User: An aspartate on one of the target's helices faces the backbone of a nanobody's CDR2 loop. The target is a DUF3024 domain-containing protein from Burkholderiales.

Target sequence: MNAARAPRDLTLHRLERALKERVRYRFVQPTVLIDEQGYRVESPCCSRNVDSSGGTIAIALLKPPVGEHPCWTLCARDHQQQAWVEKERADQIEPLLDLLCLDSERQFWP

Starting nanobody: QVQLQESGGGLVQAGGSLRLSCAASGSTSSIAYMGWYRQAPGKQREFVAISGSYRMDYAGSVKGRFTISRDNAKNTVYLQMNSLEPEDTAVYYCNVRAQGRDYWGQGTQVTVSA

Backbone model:
């Protein structure tokens, strides 16, 4: 018997679709990685001043709901501190996707 | 393909109000963001306000005076402009972001007299 096909990751799909509509940093293509913390958005870096290696930089971390507070969490990367900084929590993913992709305060994208 | 029809500009005295409208037609099911930018003579076009389905953001200079709202059933975005100042004088442009592309209206003039 063939194993049932694994379900698609709807969160990954929604995040990738939202990123296509981002307002900033559109000259490079970001990627989304999944790890134990959640969905990590990375982007090629075009400036050696931000990443002297010329590699990828972390942009955002989207954490799915866990524990007694079942909220989505969106974090930005503080490149100087090499740390995630929580920016907003929400009961639904969509307000956080708007925050990330509009980025009107330049909190996520260089 | 998205087509934009702007309306609502005009001449108003300082302290007055105007409401701009921008109706989108065509392939509107793919619209992600709708917003407003403005350009005064001799200046670069600047951000005013933008609306997603769940979030609205504003330029600092208009926050508290302008309100963006969106009627998704009509694919129409509005900009309610209150407490207008002469510095708000500009051509206001509707912007729509859909399927990775930006669409722009032709602009509507707003003139605020002292």
């Amino acid at each position: 018997m063939n194993a049932a096909r694994a379900p698609r990751d709807l969160t990954l799909h929604r995040l990738e679709r939202a990123l296509k509509e981002r307002v900033r940093y559109r000259f490079v293509q970001p990627t989304v990685l999944i790890d134990e913390q959640g969905y990590r958005v990375e982007s090629p870096c075009c400036s050696r001043n931000v990443d002297s290696s010329g590699g990828t930089i972390a942009i955002a971390l989207l954490k799915p709901p866990v524990g007694e507070h079942p909220c989505w969490t969106l974090c930005a990367r503080d490149h100087q501190q090499q740390a995630w900084v929580e920016k907003e929590r929400a009961d639904q993913i969509e307000p956080l996707l708007d925050l990330l992709c509009l980025d009107s305060e330049r909190q996520f994208w260089p | 393909q998205v087509q934009l029809q702007e309306s609502g500009g005009g001449l108003v005295q300082a302290g007055g109000s105007l409401r701009l409208s921008c109706a989108a037609s065509g392939s509107t099911s793919s619209i992600a963001y709708m917003g407003w930018y403005r350009q005064a003579p001799g200046k670069q076009r600047e951000f005013v306000a933008i609306s997603g389905s769940y979030r609205m953001d504003y330029a600092g200079s208009v926050k508290g005076r302008f309100t963006i709202s969106r009627d998704n059933a009509k694919n129409t975005v509005y900009l309610q402009m209150n407490s207008l100042e002469p510095e708000d004088t500009a051509v206001y442009y509707c912007n729509v972001r859909a399927q990775g592309r930006d669409y722009w209206g032709q602009g509507t003039q707003v003139t605020v007299s002292a």

What surrounds that aspartate?

Advisor: It is the target's Asp98, numbering sequentially along each chain rather than by an antibody scheme. Pro95, Leu99 and Leu102 lie nearby, and a charged stretch from Lys20 to Arg26 completes the site. All structures and binding effects here are computed, and would need experiments to confirm them.

User: The binder's Tyr33, in CDR1, rests against target Glu21 and Leu102. Is Tyr33→Leu an improvement or a regression?

Advisor: A large predicted regression. No reliable pose emerges, perhaps because leucine lacks the ring's reach and hydroxyl.

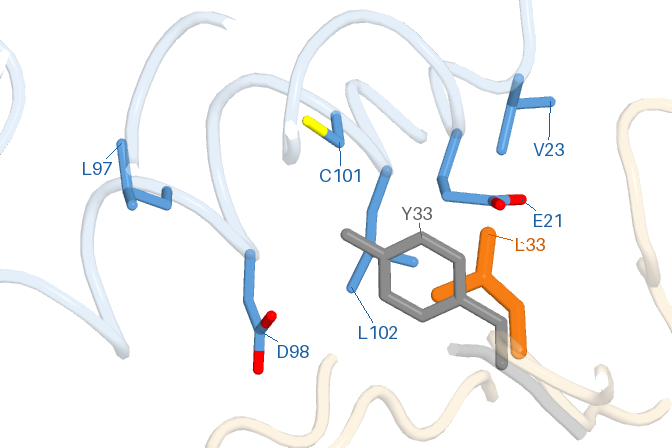
Tyr33→Leu near target Glu21 and Leu102, with the old side chain gray, the new one orange and target residues blue. Each close-up shows one of several predicted models, with close polar atoms joined by dashes; the text goes by what most predictions agree on, which may be fewer bonds.

User: Arg97, in CDR3, forms a salt bridge with target Glu21, hydrogen-bonds to Lys20's backbone and lies against the like-charged Arg26. Does Arg97→Tyr improve, impair or maintain binding?

Advisor: It likely impairs binding severely, leaving the placement uncertain. Pairing with Glu21 probably outweighs any repulsion from Arg26.

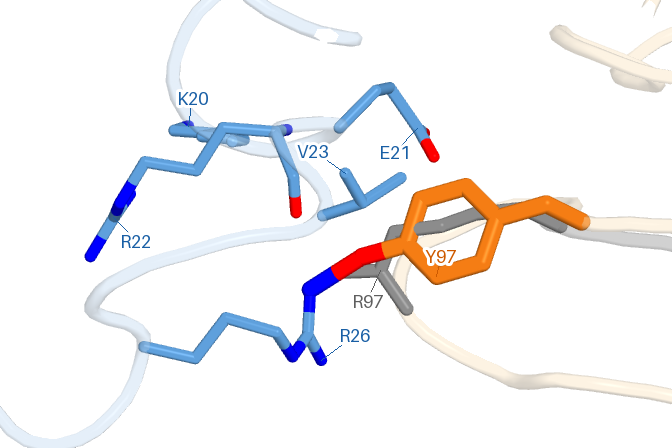
Arg97→Tyr beside target Lys20, Glu21 and Arg26.

User: Gly52, in CDR2, only grazes target Asp98. How does Gly52→Lys affect affinity?

Advisor: There is no discernible predicted effect, so glycine stays. Lysine lies against target Asp98 and Leu102, and binder Ile50 reaches Val23. However, binder Tyr33 leaves Leu102 and Arg55 loses its backbone hydrogen bond to Asp98, so gains and losses may cancel.

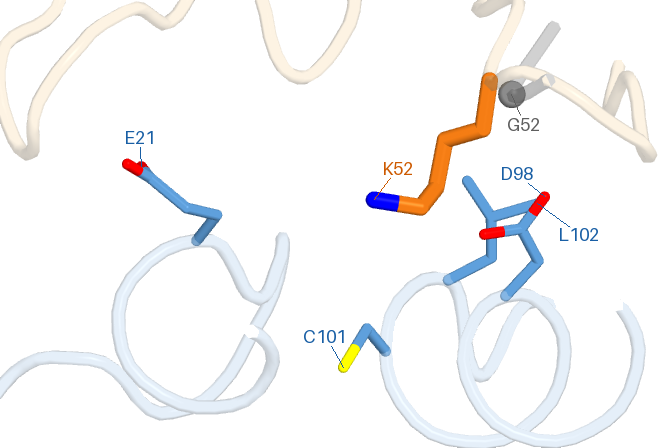
Gly52→Lys beside target Asp98 and Leu102.

User: Arg55, in CDR2, pairs with target Glu88, contacts Asp98 and Leu99, and bonds to Asp98 through its backbone. What's the likely effect of Arg55→Pro?

Advisor: Likely a large loss in binding, with no dependable pose. Proline has no backbone NH to offer Asp98 and may distort the loop.

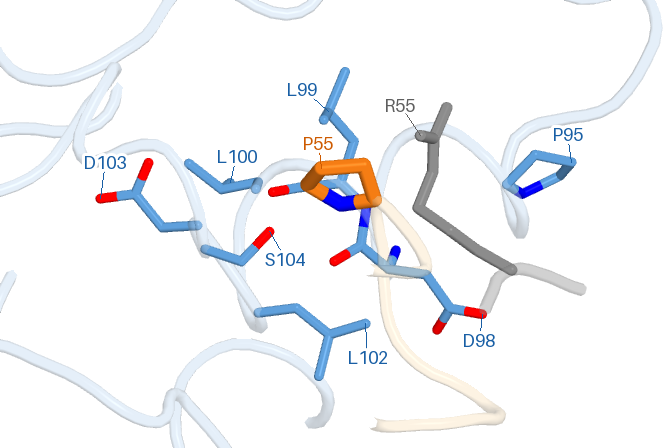
Arg55→Pro overlaid on the earlier pose, near target Asp98 and Leu99.

User: The binder's Ile50 touches target Leu102. Is Ile50→Phe expected to enhance or reduce affinity?

Advisor: It is expected to reduce it. The complex becomes uncertain, possibly because a rigid ring fits poorly here.

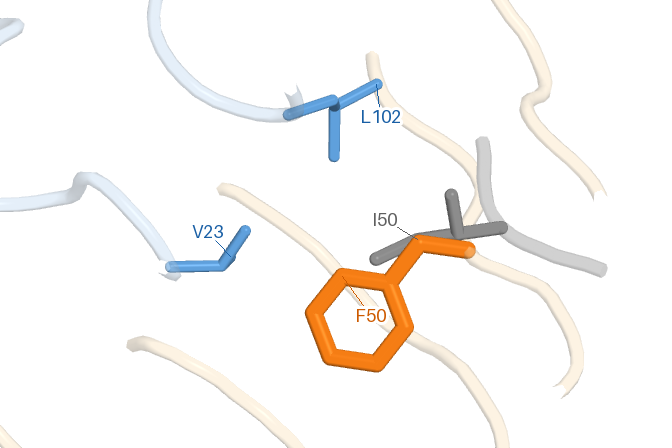
Ile50→Phe near target Val23 and Leu102.

User: The backbone of binder Ser53 hydrogen-bonds to target Asp98. Is Ser53→Trp an improvement or a regression?

Advisor: A predicted regression, without a trustworthy pose. The bulky indole may disturb the loop's approach to Asp98.

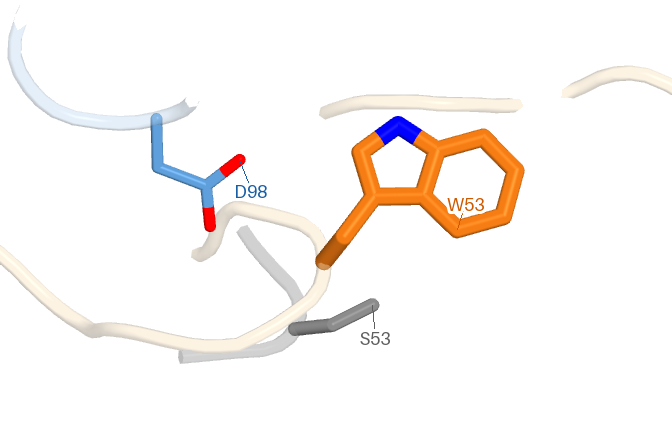
Ser53→Trp beside target Asp98.

User: Back at Ile50, against target Leu102, does Ile50→Met improve, impair or maintain binding?

Advisor: It likely maintains binding, and isoleucine stays. Methionine keeps the Leu102 contact, suggesting that a flexible hydrophobic chain fits where phenylalanine struggles.

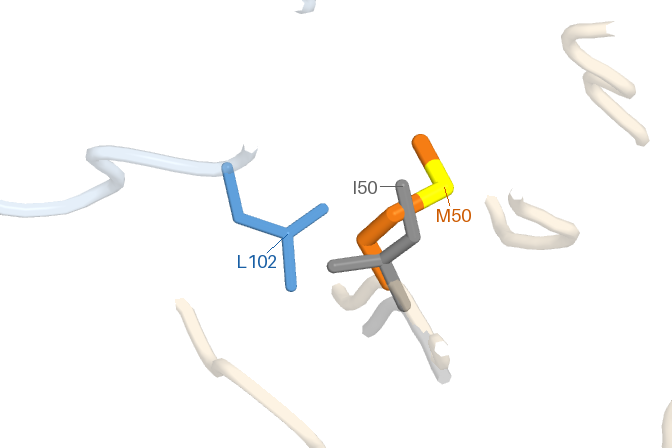
Ile50→Met beside target Leu102.

User: Ala32, in CDR1, sits against target Glu21. What does Ala32→Ile do to affinity?

Advisor: Predicted affinity decreases, and the binder finds no clear placement. A branched side chain may crowd the glutamate.

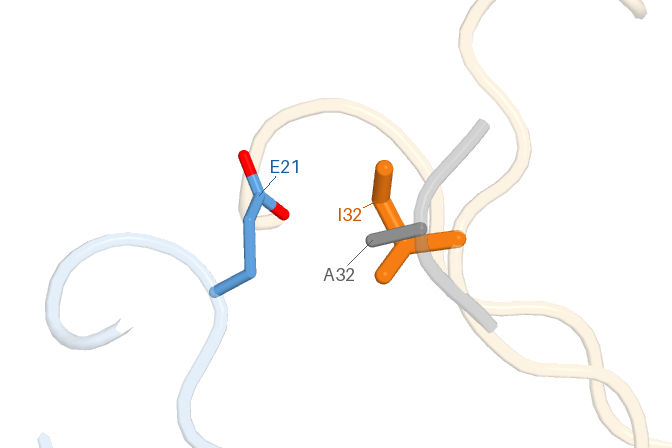
Ala32→Ile beside target Glu21.

User: What's the likely effect of Arg55→Tyr, where the binder's arginine pairs with target Glu88 and touches Asp98 and Leu99?

Advisor: Likely a gain in binding, making this variant the running best. Tyrosine lies on target Pro95, Asp98 and Leu99 and keeps the backbone bond to Asp98. The Glu88 salt bridge goes, as does binder Asp57's hydrogen bond to Ser104. Covering this largely nonpolar helix surface seems worth more than both.

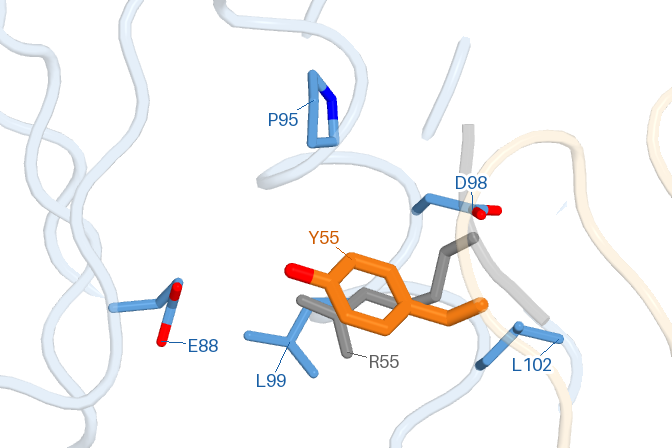
Arg55→Tyr among target Glu88, Pro95, Asp98 and Leu99.

User: The neighboring Tyr54 covers target Glu94, Pro95 and Asp98, with a backbone bond to Asp98. Is Tyr54→Asn expected to enhance or reduce affinity?

Advisor: It is expected to reduce it sharply, and no convincing pose remains. Asparagine probably covers too little of the helix.

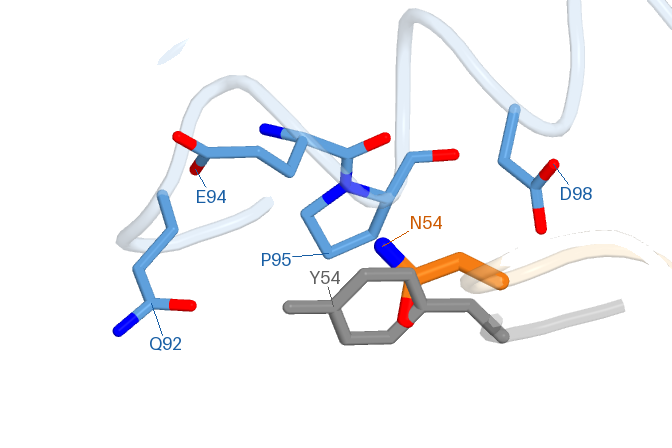
Tyr54→Asn overlaid on the earlier pose, near target Glu94, Pro95 and Asp98.

User: Gly52 now just brushes target Asp98 and Leu102. Is Gly52→Arg an improvement or a regression over the running best?

Advisor: A large predicted improvement, and it is carried forward alongside Tyr55. Arginine forms a salt bridge with target Asp98, lies against Cys101 and Leu102, and hydrogen-bonds to Glu21's backbone. Its long, branched tip plausibly ties the two halves of the site together.

Its neighbors adjust too. Binder Tyr33 gives up Glu21, Asp98 and Leu102 and hydrogen-bonds to Arg26, while Ile50 gains Val23 and Asp57 gains Leu102.

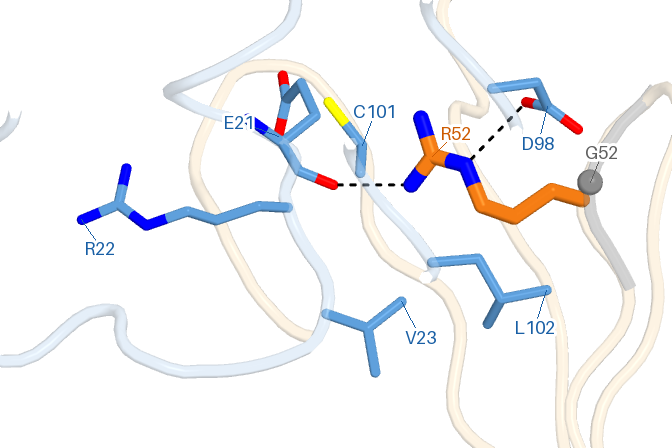
Gly52→Arg among target Glu21, Asp98, Cys101 and Leu102.

User: With binder Ile50 now on target Val23, does Ile50→Asp improve, impair or maintain binding?

Advisor: It likely impairs binding greatly, with no settled pose. Burying a carboxylate against a nonpolar surface is presumably costly.

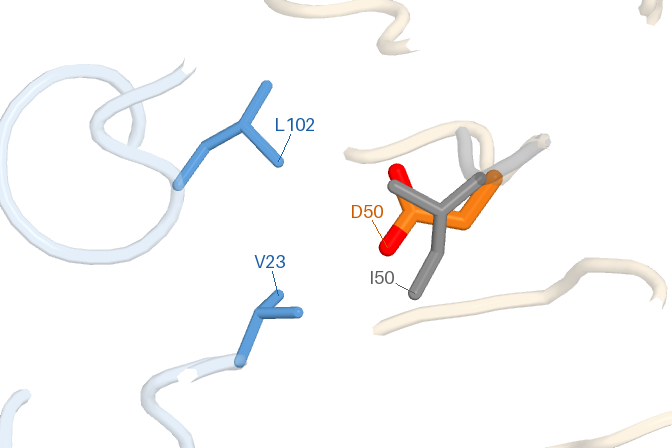
Ile50→Asp overlaid on the earlier pose, near target Val23 and Leu102.

User: The binder's Asp102, in CDR3, forms a salt bridge with target Arg26. How does Asp102→Ser affect affinity?

Advisor: Predicted affinity decreases. Serine hardly reaches Arg26, and the missing charge pair is the probable cause.

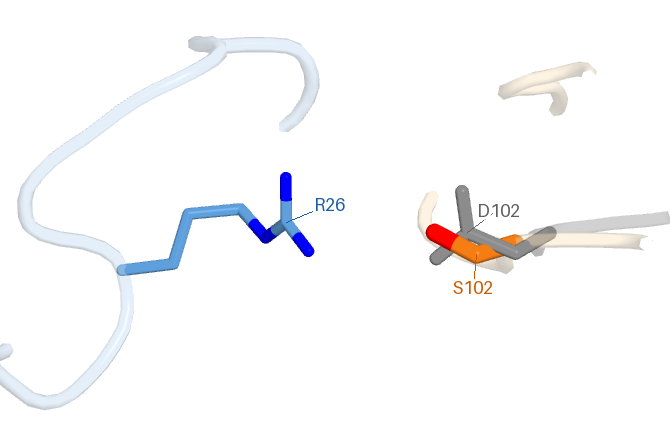
Asp102→Ser beside target Arg26.

User: In the running best, Asp57 of CDR2 pairs with target Arg24 and touches Leu102 and Ser104. What's the likely effect of Asp57→Leu?

Advisor: Likely a large loss in binding. Leucine still touches Leu102 and Ser104, but the salt bridge disappears and binder Tyr55 slips off Pro95. Nonpolar contact apparently cannot replace the charge here.

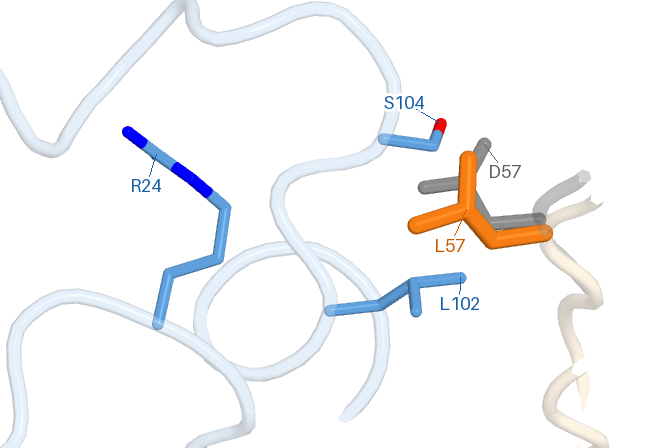
Asp57→Leu among target Arg24, Leu102 and Ser104.

User: The binder's Arg52 links target Asp98 to Glu21's backbone and touches Cys101 and Leu102. Is Arg52→Lys expected to enhance or reduce affinity?

Advisor: It is expected to reduce it greatly. Lysine still meets Asp98 and Leu102, but loses the salt bridge, the Glu21 bond and the Cys101 contact. Binder Tyr55 also loses its backbone bond to Asp98. Together with Gly52→Lys, this suggests that positive charge is insufficient without the guanidinium's reach and geometry.

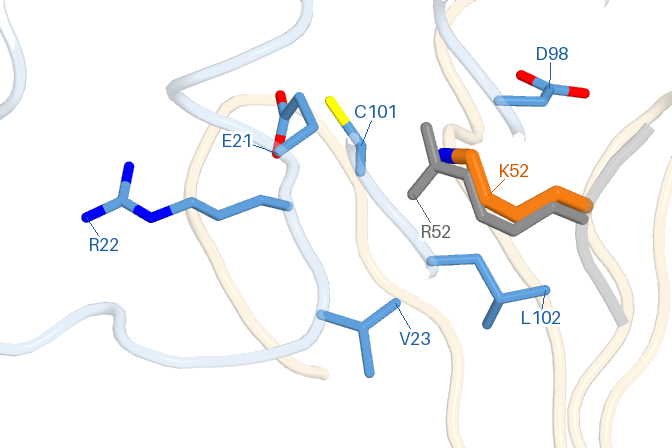
Arg52→Lys among target Glu21, Asp98, Cys101 and Leu102.

User: Binder Tyr33 now rests on target Val23 and hydrogen-bonds to Arg26. Is Tyr33→Trp an improvement or a regression?

Advisor: A large predicted regression, with the pose left unresolved. Since leucine also fares badly, tyrosine's particular shape and hydroxyl may matter more than hydrophobicity.

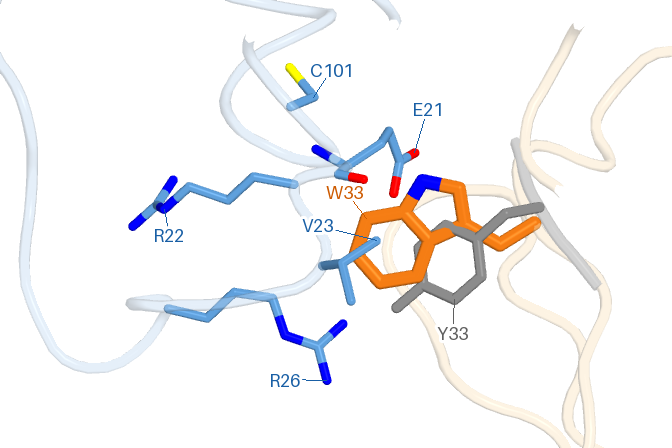
Tyr33→Trp overlaid on the earlier pose, near target Val23 and Arg26.

User: Binder Tyr54 still covers target Glu94, Pro95 and Asp98. Does Tyr54→Ser improve, impair or maintain binding?

Advisor: It likely impairs binding severely, and no firm pose appears. As with asparagine, a small polar side chain seems a poor substitute for the ring.

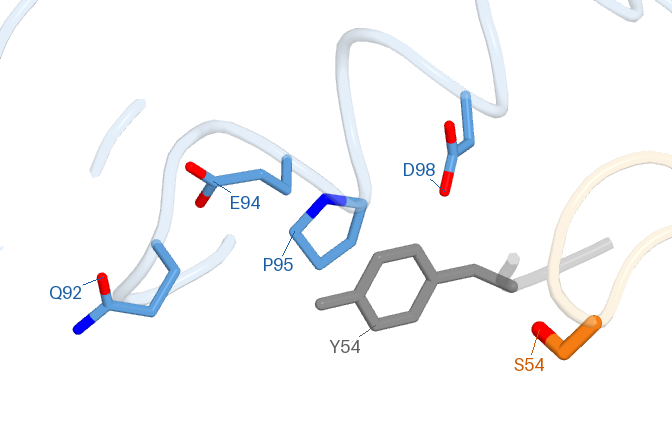
Tyr54→Ser near target Glu94, Pro95 and Asp98.

User: Which design comes out best, and what does this target want?

Advisor: The best carries Gly52→Arg + Arg55→Tyr. It has a confidently modelled interface and is predicted to bind far better than the start.

Final nanobody: QVQLQESGGGLVQAGGSLRLSCAASGSTSSIAYMGWYRQAPGKQREFVAISRSYYMDYAGSVKGRFTISRDNAKNTVYLQMNSLEPEDTAVYYCNVRAQGRDYWGQGTQVTVSA

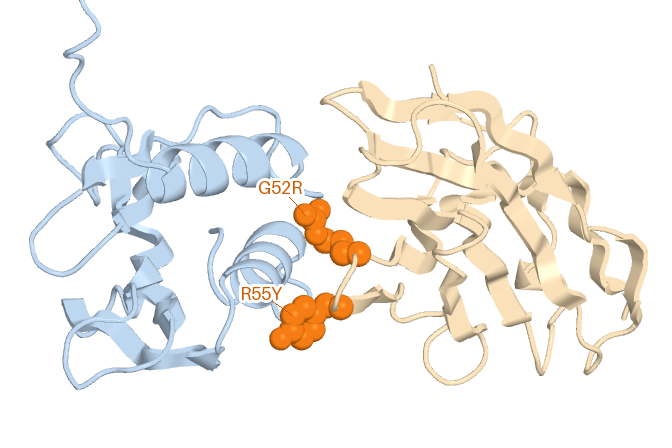
The whole final complex, with the target pale blue, the binder pale orange and the Gly52→Arg + Arg55→Tyr side chains as orange spheres.

The predictions favor a CDR2 built around target Asp98. Arginine at binder position 52 connects it to Glu21, the backbone of positions 53 to 55 hydrogen-bonds to it, and tyrosines at 54 and 55 cover the helix around Pro95.

They also favor keeping the charge pairs: binder Asp57 with target Arg24, binder Arg97 with target Glu21, and binder Asp102 with target Arg26. Elsewhere in the binder, position 33 suits tyrosine, position 50 suits an aliphatic chain such as isoleucine, and positions 32 and 53 seem best kept small.

They argue against lysine in place of Arg52, proline at 55, small polar residues at 54, a ring or an acid at 50, and neutral replacements in those charge pairs.